# Refining a nanobody against the UPF0102 protein GX429_07605

The target is GX429_07605, a UPF0102 family protein from Bacteroidota, and the sequence used may be just one domain of it. The site combines a helical stretch, a patch of strand and nearby loops. The binder is a 124-residue nanobody.

Target sequence: MSAHNDIGNEGEERAQAFLREKGYKIRHTNWRTQKFELDIVAEKDGLLIVVEVKTRSTETFEHPKDAVTPKKIRKIVQATQEYILQNNWQGETRFDIISVIPSGQTFNIEHIEDAFLPPIN

Starting nanobody: QVQLQESGGGLVQAGESLRLSCAASGGTSRLIAMGWFRQAPGKEREFVASILLYYDITYAMDFVKGRFTISRDNSKNTLYLQMNSLKPEDTAVYYCAAQTRLSLISPLSTYAYWGQGTQVTVSS

Structure prediction before any mutation:
């Protein structure tokens, strides 16, 4: 494994470790088909949790919504629909963002649960 | 209570088109997704297509992909299913359904609100 110039892969590995520490069961990582890709697909408390990982070496997001564009959101939702079909998932789904942010010689993890949907009153 | 009312069903010949409508009323601001299901005689009710309302993201099952298009008007009060190139195997009662919890392609139990259904019959 080359760690020389692959900060994105390290960020994804750190996000996976964080989720496992929090009690998530990782179902797939870097799930890919010809048309679709998902960073992390996890499961917790009967929910399918699809996590987009954003790794930045020098920048922070100004707003949570700035982490993922509407176009990317559409792609992630479409990929998740295909995942659910192929894996016969029968429950509810949640979309999260994990930001992996440099902090000195390590990284800070921000976990934004339910990042794609507006609040429900 | 959210209320859903389907219309637009009928008898058509194979290859023809129909447009189904579903009028939604009664506190629709909490809806996250709407969809169409169908039930042919002697079969289980099956998912056909859905739309995620906030993003207008649509999905249709492979057995209707390219032939059926789900859409809604800008007011979010009416859901449509445009059915083109109809086949006899599309004969079914079509149901409109709505969710307040997100389950993209999901079991019937995740849909909280249902219409009464509209019959579509496609003759050969």

Residues are numbered sequentially along each chain, not by an antibody scheme. All structures and outcomes here are computed, so real binding may differ.

At the start, the nanobody's CDR2 lies against target residues Ile73, Arg74, Val77, Gln81, Leu85, Phe116 and Pro118. Its CDR3 spans the helix from Val77 to Leu85 and reaches Gln90, Glu92, Thr93 and Phe95. Each mutant is built on and compared with the reference, the best design so far. Replacements are always in the binder.

## 1. p.Tyr59Arg

Tyr59, in CDR2, rests on the target's Gln81 and Leu85. What happens when its ring gives way to a charged chain?

Result: The mutant underperforms in silico and cannot be placed reliably on the target. Arginine may be a poorer partner for nonpolar Leu85 than a flat ring is.

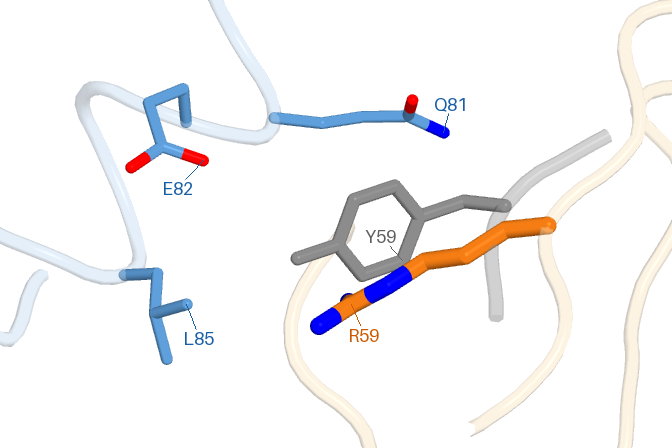
p.Tyr59Arg near Gln81, Glu82 and Leu85, with the old side chain gray, the new one orange and target residues blue. The close-ups each come from a single predicted structure, whose polar contacts are dashed; the text follows the consensus of the predictions, so the two can differ.

## 2. p.Leu102Phe + p.Ser103Arg + p.Ile105Met

In CDR3, Leu102 touches the target's Phe95 and forms a main-chain hydrogen bond with Thr93. Ser103 grazes target Gly91 and Glu92, while Ile105 lies on Gln81 and Leu85. How do three replacements fare together?

Result: This mutant is expected to be a stronger binder and becomes the reference. Phe102 meets target Phe95 and Phe116, and Arg103 lies against Glu92 and forms a salt bridge with Asp114. The Met105 backbone hydrogen-bonds to target Gln81, and binder Leu108 now reaches Gln90. Aromatic packing and charge pairing may both help, but their shares cannot be separated.

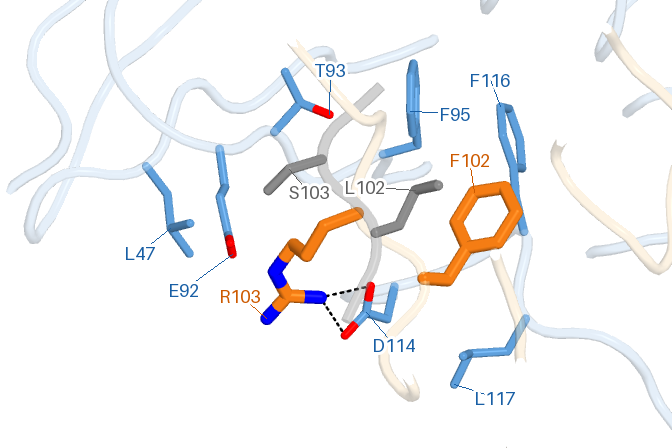
p.Leu102Phe + p.Ser103Arg near target Glu92, Phe95, Asp114 and Phe116.

## 3. p.Leu104Lys

Leu104 of CDR3 nestles among the target's Thr80, Gln81, Ile84, Thr93 and Phe95, and its backbone hydrogen-bonds to Thr93. How does lysine do here?

Result: It underperforms in silico by a wide margin, with no dependable binding geometry. In this arrangement of the loop, lysine would probably bury its charge in a largely nonpolar pocket.

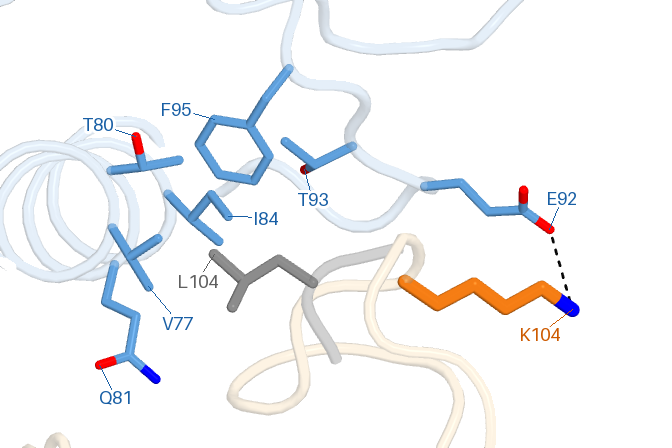
p.Leu104Lys among target Thr80, Gln81, Ile84, Thr93 and Phe95.

## 4. p.Ile57Val + p.Arg101Gly + p.Leu104Lys

Ile57 in CDR2 touches the target's Arg74 and Val77, Arg101 in CDR3 currently has no lasting contact, and Leu104 occupies its pocket. What does lysine do alongside two smaller side chains?

Result: A much weaker binder is expected, and its position is uncertain. Lys104 alone gives a similar outcome, so little can be learned about the other replacements.

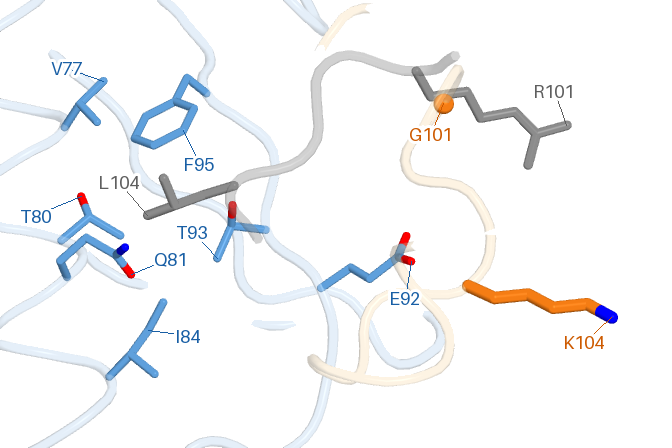
p.Leu104Lys + p.Arg101Gly near target Ile84, Glu92, Thr93 and Phe95.

## 5. p.Tyr54Trp + p.Ser109Met

Tyr54 of CDR2 lies on the target's Pro118 and Pro119, while Ser109 of CDR3 makes no regular contact. What follows from enlarging both?

Result: The pair heavily underperforms in silico and yields no trustworthy complex. Tryptophan may be too bulky beside the prolines, or methionine may disturb CDR3.

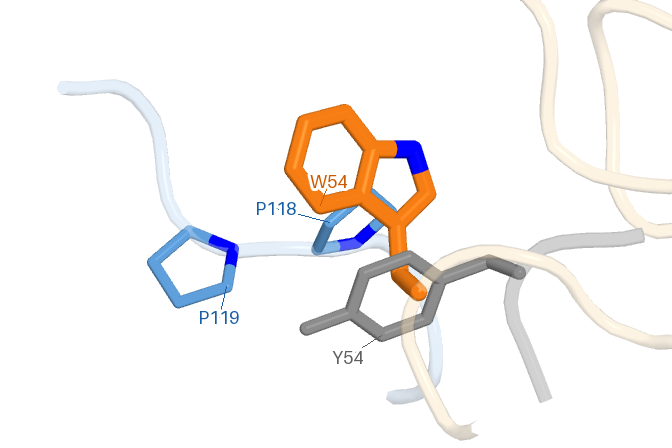
p.Tyr54Trp beside target Pro118 and Pro119.

## 6. p.Gln99Arg + p.Arg103His + p.Ser109Tyr

Within CDR3, Gln99 brushes the target's Glu92, Arg103 engages Glu92 and Asp114, and Ser109 has no stable partner. What is the effect of changing all three?

Result: The mutant is expected to be a far weaker binder, with no settled placement. Shorter, mostly neutral histidine is unlikely to keep the salt bridge, though either other replacement could be responsible.

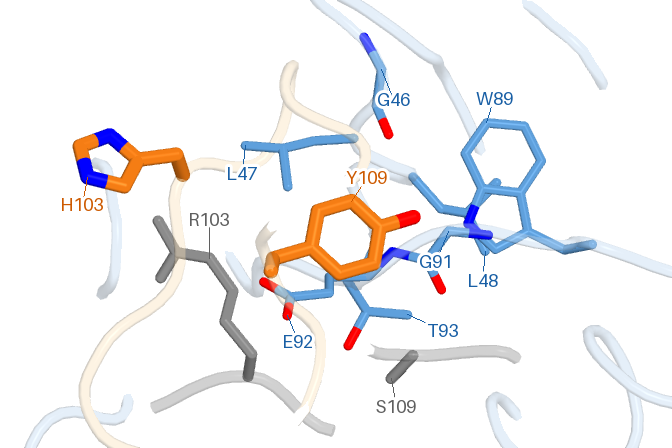
p.Arg103His + p.Ser109Tyr near target Trp89, Gly91, Glu92 and Thr93.

## 7. p.Leu104Lys + p.Ser106Thr

Leu104 fills the pocket by the target's Ile84 and Phe95, and nearby Ser106 hydrogen-bonds to the backbone of target Gly91. How does lysine fare with threonine two positions along?

Result: The combination outperforms the reference in silico and takes its place. The binder shifts: Lys104 lies along target Ile84 and Leu85 and hydrogen-bonds to Asn88, while Thr106 only skims Leu85. Binder Phe102 now occupies the pocket.

Binder Leu52, Ile57 and Arg101 gain contacts with Gln81, Gln78 and Glu92, respectively. Binder Tyr54 loses Pro119, Tyr59 loses Gln81 and Leu108 loses Gln90.

Only Thr106 distinguishes this design from mutant 3. Its branched side chain may favor a loop shape that gives lysine's charged tip a polar partner.

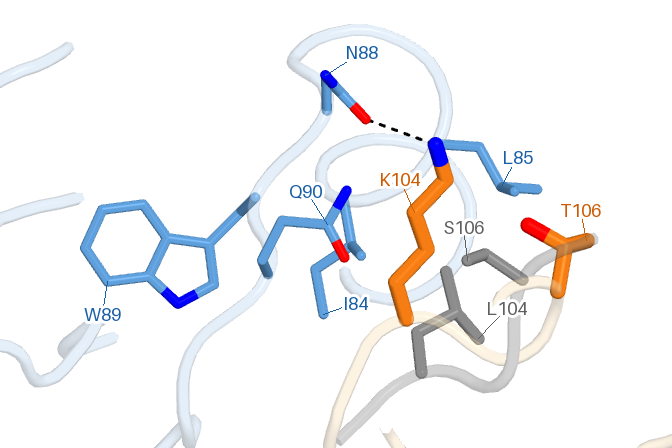
p.Leu104Lys + p.Ser106Thr near target Ile84, Leu85 and Asn88.

## 8. p.Thr100Phe

Thr100 of CDR3 makes only glancing contact with the target's Ile120. What does a large ring do here?

Result: The mutant falls far short in silico and has no reliable docking position. The contacts do not explain this, though the ring might distort the loop.

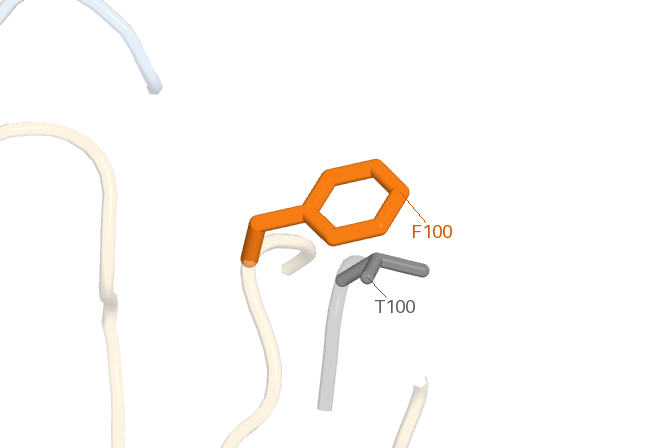
p.Thr100Phe, with no target residue close enough to be drawn.

## 9. p.Phe102Arg

Phe102 touches the target's Val77, Gln81, Ile84, Thr93, Phe95 and Leu117, and shares a main-chain hydrogen bond with Thr93. How does arginine compare?

Result: Much weaker binding is expected, and no convincing complex emerges. The likely cost is exchanging a well-packed ring for a charge in hydrophobic surroundings.

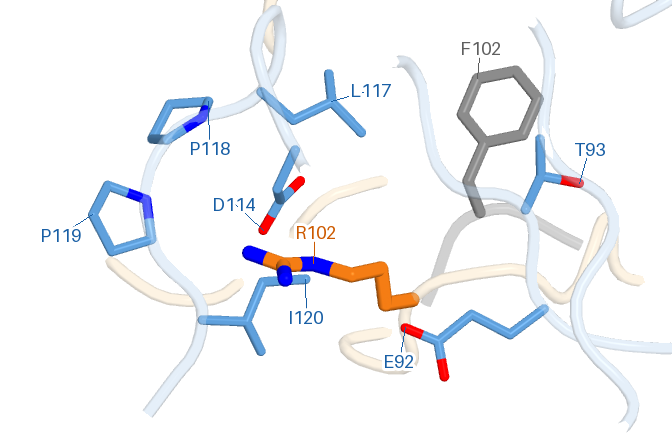
p.Phe102Arg near target Glu92, Thr93, Asp114 and Leu117.

## 10. p.Pro107Ala

Pro107 in CDR3 just brushes the target's Gln90. What happens without its rigid ring?

Result: The mutant outperforms in silico and is the new reference. Ala107 touches Gln90 just as lightly, but the binder's Arg103 backbone gains a hydrogen bond to target Gln81. Binder Leu52 loses Gln81, and Met105 loses Leu85. A less constrained backbone may let the loop settle against the helix.

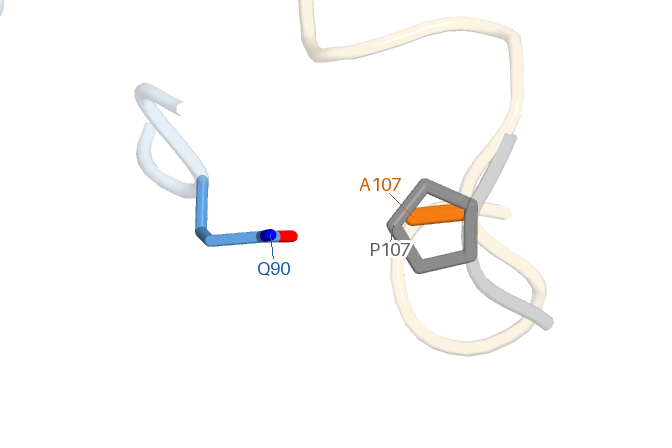
p.Pro107Ala beside target Gln90.

## 11. p.Phe102Pro

Phe102 keeps its pocket contacts, now including target Thr80, and its backbone pairing with Thr93. What does proline make of this position?

Result: It is expected to be a far weaker binder, and its placement is unresolved. Proline is probably too small for the pocket, and it lacks the amide hydrogen that backbone pairing may need.

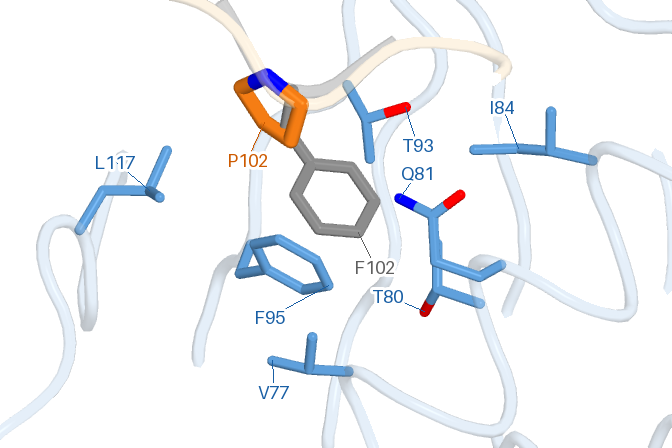
p.Phe102Pro among target Val77, Ile84, Thr93, Phe95 and Leu117.

## 12. p.Arg103Pro

Arg103 lies on the target's Gly91 and Glu92 and hydrogen-bonds to the Gln90 backbone, while its own backbone bonds to Gln81. How does proline do one position along?

Result: This mutant strongly underperforms in silico, with no credible bound arrangement. Proline removes the long polar side chain and restricts the backbone, plausibly disrupting both hydrogen bonds.

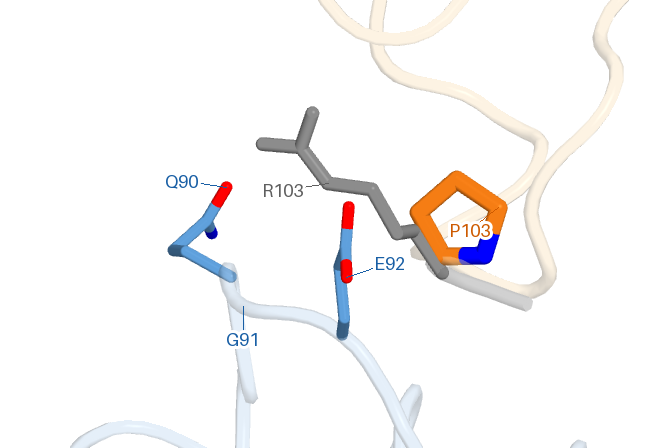
p.Arg103Pro beside target Gln90, Gly91 and Glu92.

## 13. p.Arg101Gly + p.Phe102Leu

Arg101 forms a salt bridge with the target's Glu92, and Phe102 spans the pocket from Val77 to Phe95 and Leu117. What comes of shrinking both?

Result: A weaker binder is expected. Gly101 scarcely reaches Glu92, and Leu102 keeps the backbone pairing but packs only against Thr93 and Phe95. Binder Arg103 loses its bond to Gln81, although Tyr55 gains target Val77. The lost salt bridge and the emptier pocket could each contribute.

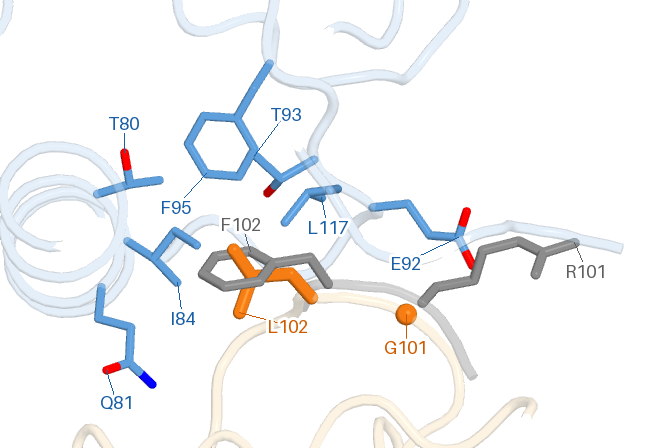
p.Arg101Gly + p.Phe102Leu near target Ile84, Glu92, Thr93 and Phe95.

## 14. p.Ile57Val

Ile57 sits against the target's Arg74, Val77 and Gln78. What difference does one carbon fewer make?

Result: Valine outperforms isoleucine in silico, and this mutant becomes the reference. Val57 keeps the same partners, and the binder's Met105 backbone regains a hydrogen bond to target Gln81. The smaller side chain may allow a snugger fit along the helix.

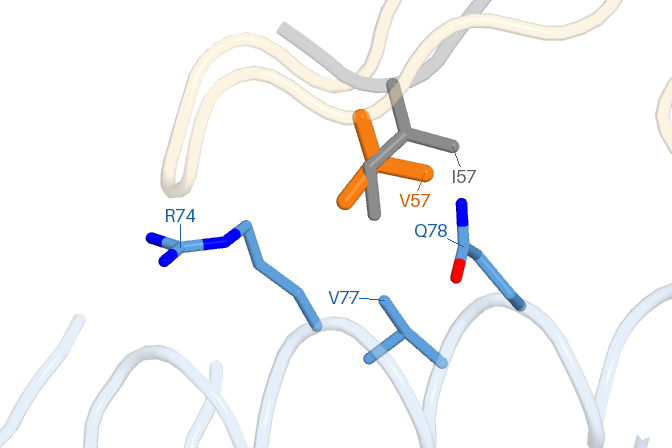
p.Ile57Val against target Arg74, Val77 and Gln78.

## 15. p.Ile32Val + p.Tyr55Met + p.Ala107Gly

Ile32 in CDR1 has no persistent contact, and Ala107 grazes the target's Gln90. Tyr55 in CDR2 touches target Ile73, Arg74, Phe116, Leu117 and Pro119 and hydrogen-bonds to the Phe116 backbone. How does this trio fare?

Result: It underperforms greatly in silico. Met55 keeps Ile73, Arg74 and Leu117 and makes a backbone hydrogen bond to Arg74, but loses Phe116 and Pro119. Val32 reaches target Pro118, while Gly107 has no steady partner. Binder Tyr59 gains Leu85, and Leu52 loses Val77 and Leu117. Losing tyrosine's ring and hydroxyl is a plausible cause, though it is not tested alone.

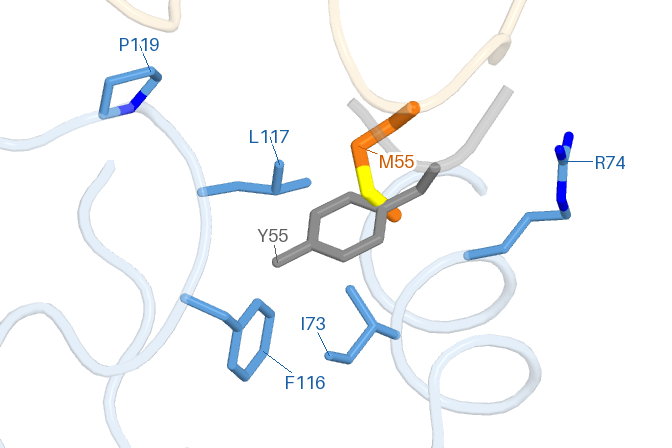
p.Tyr55Met among target Ile73, Arg74, Phe116, Leu117 and Pro119.

## What the predictions favor

Mutant 14 is the best design overall. It far outperforms the starting nanobody in silico, and its interface is confidently predicted. It carries p.Ile57Val + p.Leu102Phe + p.Ser103Arg + p.Leu104Lys + p.Ile105Met + p.Ser106Thr + p.Pro107Ala.

Final nanobody: QVQLQESGGGLVQAGESLRLSCAASGGTSRLIAMGWFRQAPGKEREFVASILLYYDVTYAMDFVKGRFTISRDNSKNTLYLQMNSLKPEDTAVYYCAAQTRFRKMTALSTYAYWGQGTQVTVSS

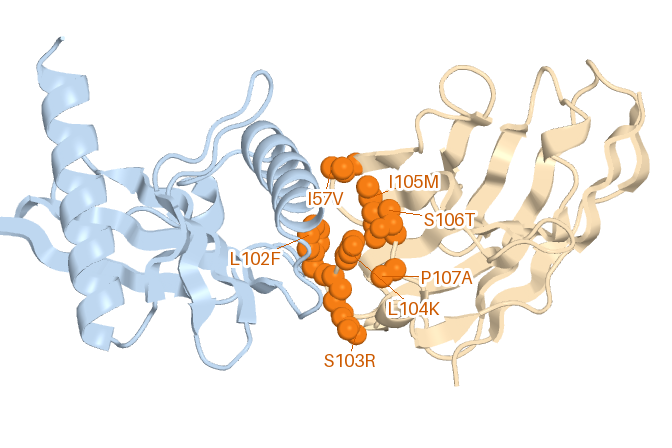
The final complex, with the target pale blue, the binder pale orange and side chains that differ from the start as orange spheres.

In CDR3, the predictions favor a large hydrophobic ring at binder position 102, filling the pocket lined by target Val77, Ile84, Phe95 and Leu117 while its backbone pairs with Thr93. Arginines at 101 and 103 suit the target's Gln90–Glu92 loop, and the backbones of 103 and 105 bond to Gln81. Lys104, reaching target Asn88, is favored only in company with Thr106. Alanine is preferred to proline at 107.

In CDR2, the favored design keeps Tyr54 and Tyr55 against the target's Phe116–Pro119 stretch, with nonpolar Leu52 and compact Val57 on Val77.

The predictions argue against arginine at binder position 59 or 102, phenylalanine at 100, and proline at 102 or 103. Trp54, Met55, Gly101, His103 and larger residues at 109 also warrant caution, although each is tested only in combination.